A tryptophan on a loop of dihydromonapterin reductase marks the site considered here, along with several arginines and a stretch of leucine and methionine. The binder is a helical minibinder of 83 residues. All structures and binding effects are computed, and experiments would be needed to confirm them.

Target sequence: MSQSPILITGGAQRLGLHCAERLLDDGHPVIVTYRREREAVAALRARGALTLQADFATRAGIEAFIVSLKAQTRSLRAVVHNASEWLADPDPEAAGETFERLFQVHMQAPYLINLAARELLEACQEPQRDIVHITDSVVRRGAAEQAAYAASKAGLESLTLSFAARFAPAIQVNAIAPGLVMLGEATHTNRRVPGPGVVYQTLRYLLDNDYVTGTVIAVDGGESLGAG

Starting binder: MSKEKKEALKALESAIKRLEKLKAAGLDDPEDEEELNDFLKQLEKQRSKVRAQPGMSKQLQYNYEDLVFRAVEFIEMMEEELS

The two are predicted to dock like this:
Amino acid sequence: MSQSPILITGGAQRLGLHCAERLLDDGHPVIVTYRREREAVAALRARGALTLQADFATRAGIEAFIVSLKAQTRSLRAVVHNASEWLADPDPEAAGETFERLFQVHMQAPYLINLAARELLEACQEPQRDIVHITDSVVRRGAAEQAAYAASKAGLESLTLSFAARFAPAIQVNAIAPGLVMLGEATHTNRRVPGPGVVYQTLRYLLDNDYVTGTVIAVDGGESLGAG
Amino acid sequence: MSKEKKEALKALESAIKRLEKLKAAGLDDPEDEEELNDFLKQLEKQRSKVRAQPGMSKQLQYNYEDLVFRAVEFIEMMEEELS
Repeated sequence: MSQSPILITGGAQRLGLHCAERLLDDGHPVIVTYRREREAVAALRARGALTLQADFATRAGIEAFIVSLKAQTRSLRAVVHNASEWLADPDPEAAGETFERLFQVHMQAPYLINLAARELLEACQEPQRDIVHITDSVVRRGAAEQAAYAASKAGLESLTLSFAARFAPAIQVNAIAPGLVMLGEATHTNRRVPGPGVVYQTLRYLLDNDYVTGTVIAVDGGESLGAG
Repeated sequence: MSKEKKEALKALESAIKRLEKLKAAGLDDPEDEEELNDFLKQLEKQRSKVRAQPGMSKQLQYNYEDLVFRAVEFIEMMEEELS
């Protein structure tokens, strides 16, 4: 058993939880991060996942997580950056703080973690190593009331391209940009309630394909193409 | 009123109603209570915006759908913890 674990940030919530459970079903060792202890964290732990508390809203929290990660594993098969916060644009006096928080969670945390995780990924003895950024299809269409959020996710898409270039060929770096509209299922071509399984199918494709790097894959049934 | 506007108002009202039920039941964690109240405020604001517009622009459609999706995700997590 020389499998290296897959790290999923924010792995105790809806999308991340689904992916963590599916990876465990598929026989992968899994490390998840969580912010606050909840029933789902305990359930993952009972299934053998390594669970690490992390707060990505501060640089100190990011650095503490990196120390903890390196203490717990000597290698990684993949890193899935799923930890996320969704915040609307606030009144102007809070706008700077909101922007800074979204920058920390969506851009600085993946940036610092990828740099630190490079040596762990390179230590993986399996033939393929991956970083996957979970972004948001909102980047493609814009969001009138979540400009800072959409900008931070666009920045994460840019990091995908830059790290893909830097880490090739040893490590592949890609992004999945899911749609978020569960209630839109009735009004648009291919708009059903997809559930998180469509994202896992895309993750599986990336983990199993050793010739895909530097791509952003929209998983939104074409919803973002309706913006105009 | 258009079909799209009726659907938007129905979705917003449903999410608000579910959050009000959770609020009445009481959440144990103060941070969850704060998040619940923040979603209620946002949903009520969005409902007012939908009511005020003569139709459903693409941006208005996206705004309410994104908000409702995020709120329902939170609602389902809280309902699971209480059950």

Each mutant changes binder residues in the reference, the best design so far.

## Mutant 1

On helix 3, Y62 lies against target R141, and F69 against target L180 and M182. After Y62->D and F69->M, how well does the binder bind?

Result: Probably far less well. No reliable pose emerges, so it is only an inference that the lost aromatic packing matters.

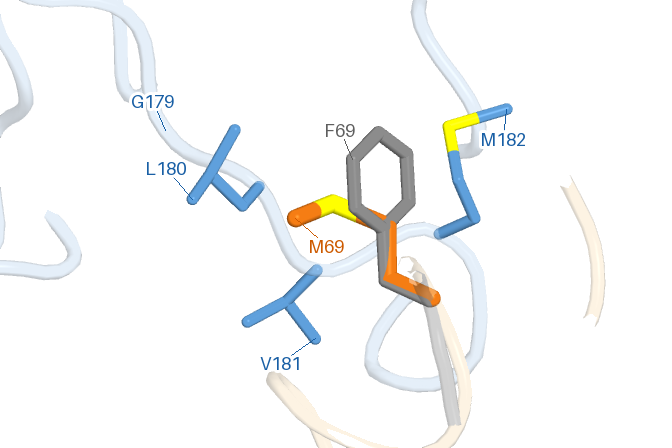
F69->M, laid onto the reference pose near target L180 and M182, with the old side chain gray, the new orange and target residues blue. These views use one predicted model apiece and draw its polar contacts as dashes; the discussion ignores those that don't recur across predictions.

## Mutant 2

E31 pairs with target R35 and R36, R70 contacts target W86, D136 and Y149, and E80 grazes target E39. What do E31->D, R70->N and E80->D do to binding?

Result: Predicted binding is about unaltered, and the reference stays. Among these contacts only W86 survives, but new ones, including binder R18 with target E185, may compensate.

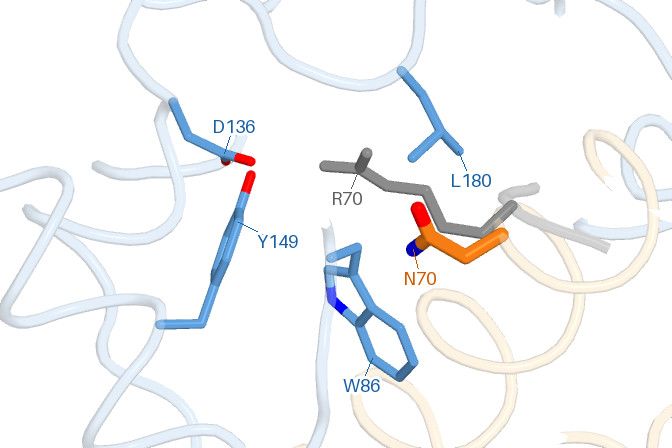
R70->N beside target W86, D136 and Y149.

## Mutant 3

K58 has no lasting contact, while E81 forms a salt bridge with target R38. Do K58->M and E81->Y make the binder stick better?

Result: No, modelled binding worsens. The pose is uncertain, though losing a charge partner for R38 is a plausible cause.

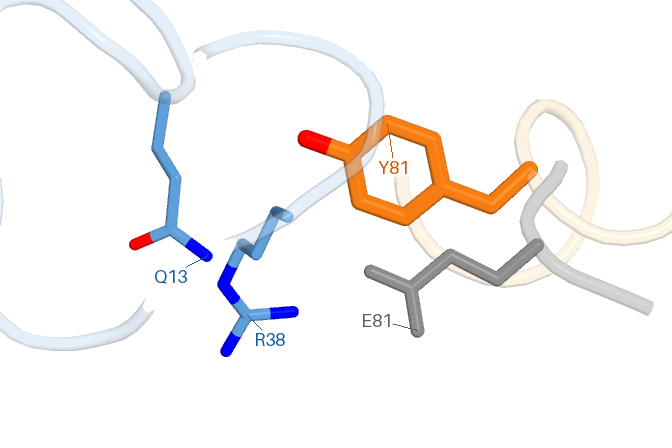
E81->Y near target Q13 and R38.

## Mutant 4

L67 and R70 rest on target W86, and R70 also bonds to target D136 and Y149. Say we introduce L67->V and R70->H: gain, loss or no real change?

Result: A predicted gain, giving a new reference. Both residues still touch W86, which gains a hydrogen bond from H70 and packing from binder F39. Smaller side chains may let the tryptophan settle better.

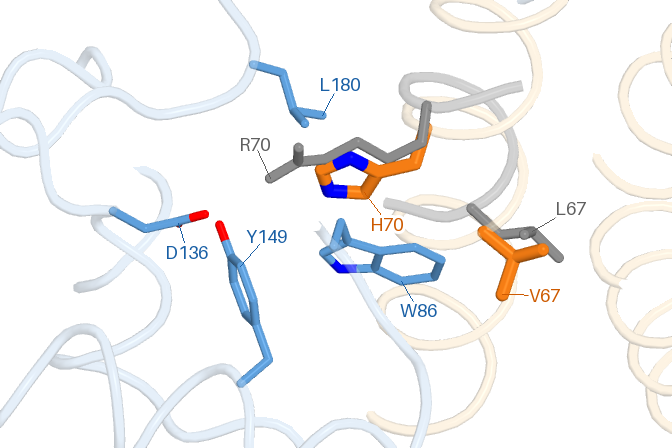
R70->H and L67->V with target W86, D136 and Y149.

## Mutant 5

A11, on helix 1, touches target H188, and E76 pairs with target R14. Does a mutant with A11->Y and E76->L bind more tightly than the reference?

Result: Yes, by prediction, and both changes are kept. Y11 meets target T187, while L76 has no steady partner. The ring's added surface may help, though neither change is tested alone.

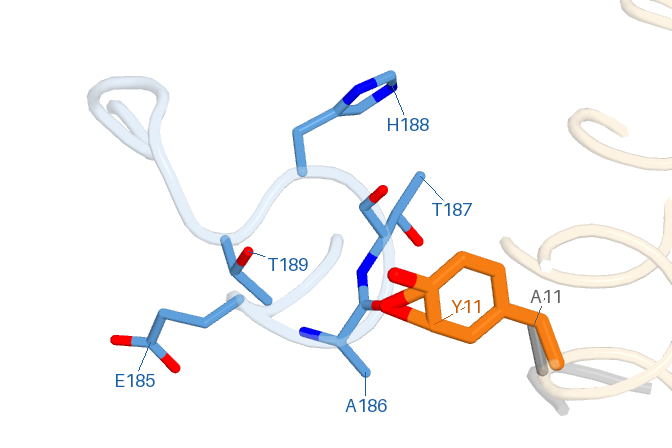
A11->Y beside target A186, T187 and H188.

## Mutant 6

D29, in a loop, pairs with target R36, while L76 lacks a stable contact. Would ordering D29->Y with L76->K give a better binder?

Result: No, probably an equivalent one, so the reference stands. Y29 leans on R36 and hydrogen-bonds to the target's E37 backbone, perhaps offsetting the lost salt bridge. K76 only brushes target L183.

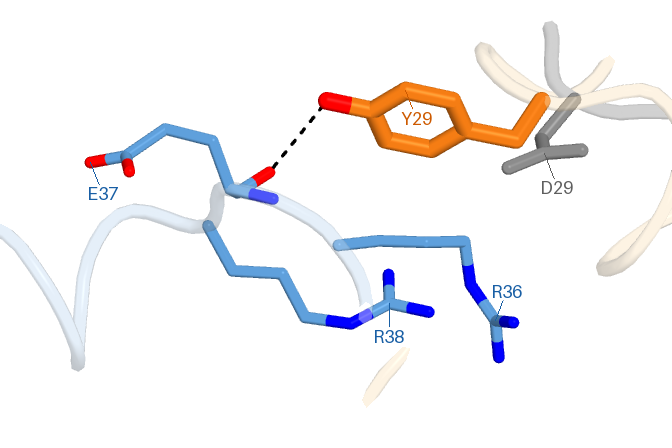
D29->Y near target R36, E37 and R38.

## Mutant 7

F69 covers target L180, M182 and L183, V72 touches L183, and M77 touches target Q13. How does binding fare after F69->N, V72->M and M77->Q?

Result: Probably better, and this becomes the reference. N69 keeps L180 and hydrogen-bonds to target H188, which M72 also touches. Q77 makes only glancing contacts. This region may welcome polar bonds alongside packing, but the credit cannot be divided.

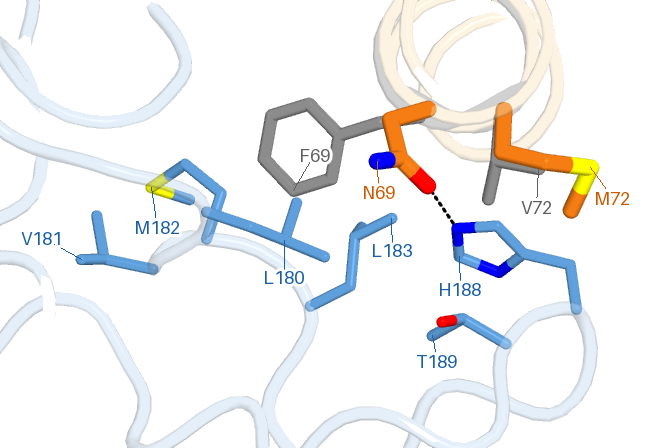
F69->N and V72->M with target L180, L183 and H188.

## Mutant 8

L76 now rests on target L183. What is the binding consequence of L76->K alone?

Result: Reduced binding is predicted. K76 keeps L183 and pairs with target E185, but binder D66 and H70 lose hydrogen bonds to target Q146 and W86. Leucine may matter more than in mutant 6, now that it has a partner.

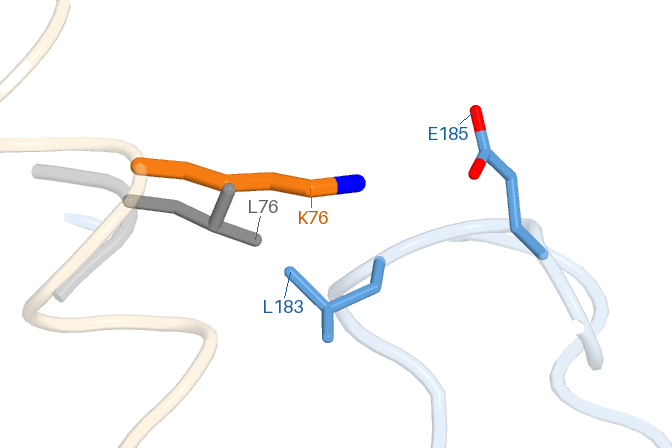
L76->K beside target L183 and E185.

## Mutant 9

K49, on helix 2, pairs with target E145, and E73 lies against target M182 and L183. Do K49->D and E73->I improve the binder's grip?

Result: No, computed binding stays roughly level, and neither is kept. D49 faces a like charge, but binder K45 takes over the salt bridge and I73 adds packing with target R14, possibly balancing the cost.

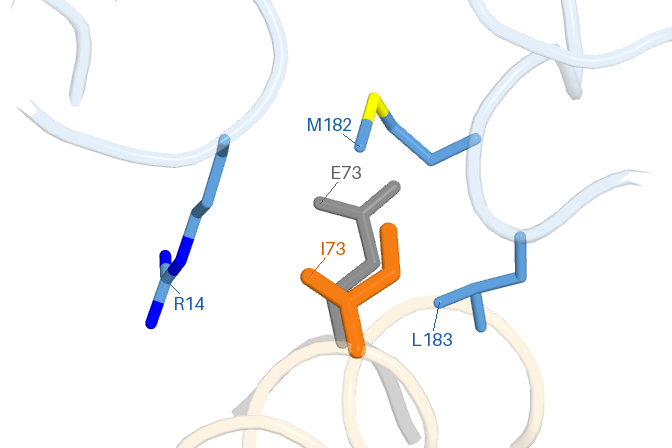
E73->I with target R14, M182 and L183.

## Mutant 10

K49 pairs with target E145, H70 touches and hydrogen-bonds to target W86, and L76 meets target L183. Suppose we make K49->Y, H70->L and L76->V: gain, loss or neither?

Result: A large predicted loss, with no dependable pose. Removing a salt bridge and a hydrogen bond together may be responsible.

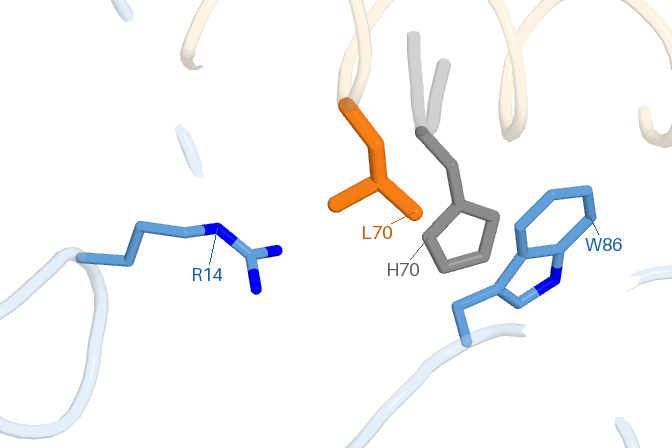
H70->L near target R14 and W86.

## Mutant 11

D32 pairs with target R36 and R38, Q46 hydrogen-bonds to target E145, and Q59 touches target A144. Is binding tighter with D32->W, Q46->V and Q59->D?

Result: No, it is predicted to be far weaker. W32 touches both arginines without matching their charge, V46 and D59 lose contact, and hydrogen bonds vanish elsewhere. The combined polar losses are the likely cause.

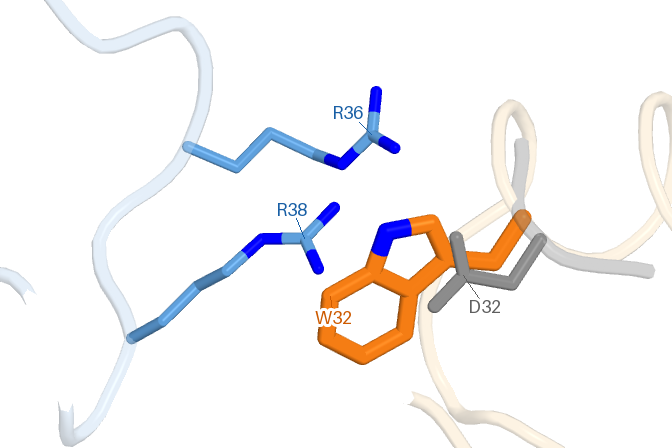
D32->W against target R36 and R38.

## Mutant 12

E65, on helix 3, forms a salt bridge with target R191. Would E65->Q give a better binder?

Result: Yes, a better one is expected, and it becomes the reference. Q65 lies against target L180 and L183. A neutral amide probably suits these leucines better than a charge does.

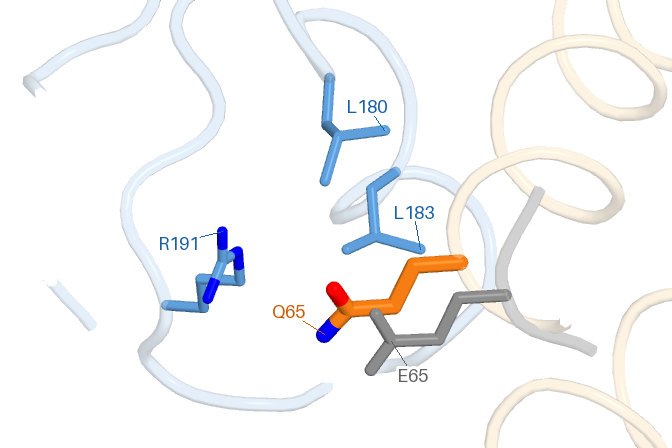
E65->Q with target L180, L183 and R191.

## Mutant 13

Y11 touches target L183, A186 and T187, N69 hydrogen-bonds to the target backbone from V181 to L183, and H70 rests on target W86. After Y11->F, N69->H and H70->F, how well does the binder bind?

Result: Probably less well. F11 spreads along target A186 to N190, and F70 keeps W86. H69 retains only the backbone bond to target M182, which may contribute to the loss.

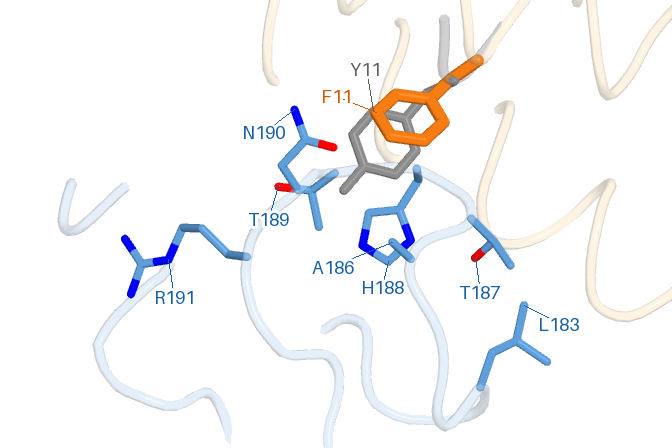
Y11->F beside target A186, T187, H188 and N190.

## Mutant 14

H70 sits against target W86. What does H70->F alone do to binding?

Result: Modelled binding is reduced. F70 touches both W86 and target Y149, yet binder Y11 and S14 lose hold of target A186. The local contacts do not explain the decline.

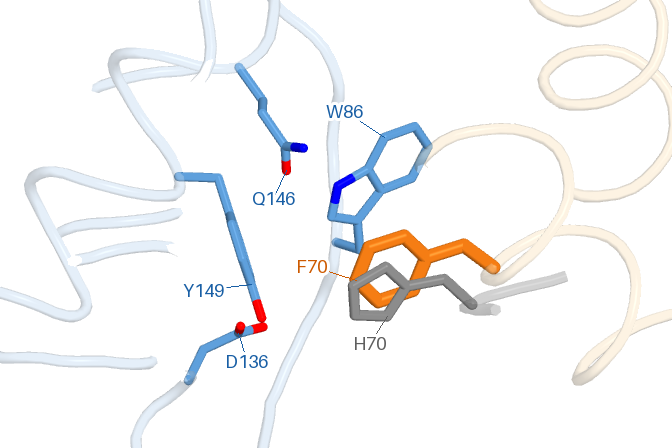
H70->F with target W86, D136 and Y149.

## Mutant 15

Y11, Q65 and M72 all press on the target stretch from L180 to T187. Do Y11->A, Q65->E and M72->V, which restore starting residues, make the binder stick better?

Result: No, predicted binding worsens. The pose shifts, with A11 on target H188, E65 paired with target R191 and V72 on target L183. Binder S14 and R18 lose their bonds to the target backbone, suggesting a poorer fit along this stretch.

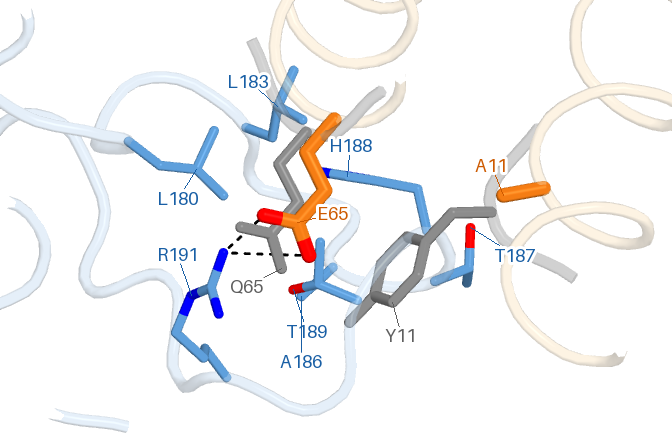
Y11->A and Q65->E near target L183, H188 and R191.

## Mutant 16

Y11 lies on target L183, A186 and T187, while N69 bonds to the backbone around target M182. Say we build Y11->H with N69->H: gain, loss or no real change?

Result: A computed loss. Both histidines contact target H188 in a shifted pose, and H11 bonds to the T187 backbone. The backbone bonds of N69 disappear, a likely cost that echoes mutant 13.

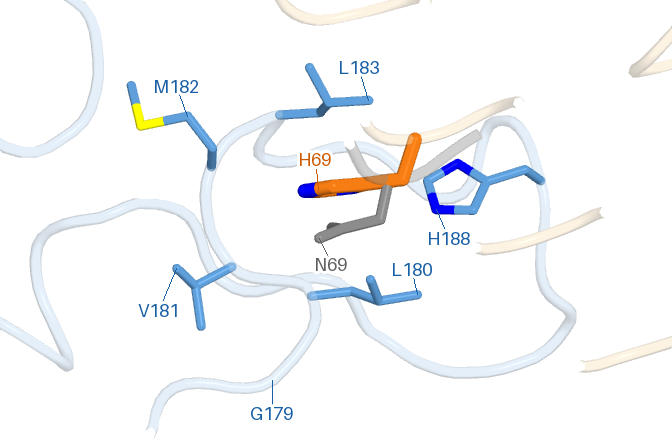
N69->H with target L180, M182, L183 and H188.

## What the target favors

Mutant 12 is the best design, predicted to bind far better than the start, with a confidently modelled interface. It carries A11->Y, E65->Q, L67->V, F69->N, R70->H, V72->M, E76->L and M77->Q.

Final binder: MSKEKKEALKYLESAIKRLEKLKAAGLDDPEDEEELNDFLKQLEKQRSKVRAQPGMSKQLQYNYQDVVNHAMEFILQMEEELS

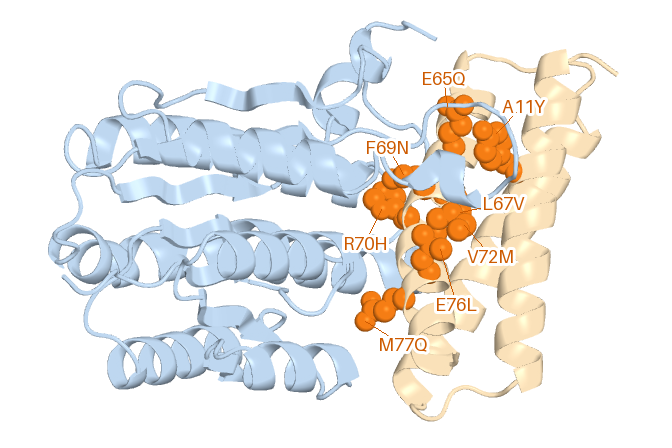
The final complex, with the target pale blue, the binder pale orange and changed side chains as orange spheres.

Along target L180 to T187, the predictions favor packing combined with hydrogen bonds to the backbone. Binder Y11, M72, L76 and a neutral Q65 supply the packing, while N69, S14 and R18 supply the bonds. Around target W86, they favor hydrophobic binder F39 and V67 beside the polar ring of H70. Only the preferences at 65, 70 and 76 rest on single changes.

Elsewhere, the favored design matches charges. Binder D29, E31, D32 and E81 face target R35, R36 and R38, and binder D66 pairs with target R141. Binder K49, helped by Q46 and N63, holds target E145.

The predictions argue against glutamate at binder position 65, phenylalanine at 70, lysine in place of a packed L76 and, less certainly, histidine at 69 or stripping several polar contacts with nothing to replace them.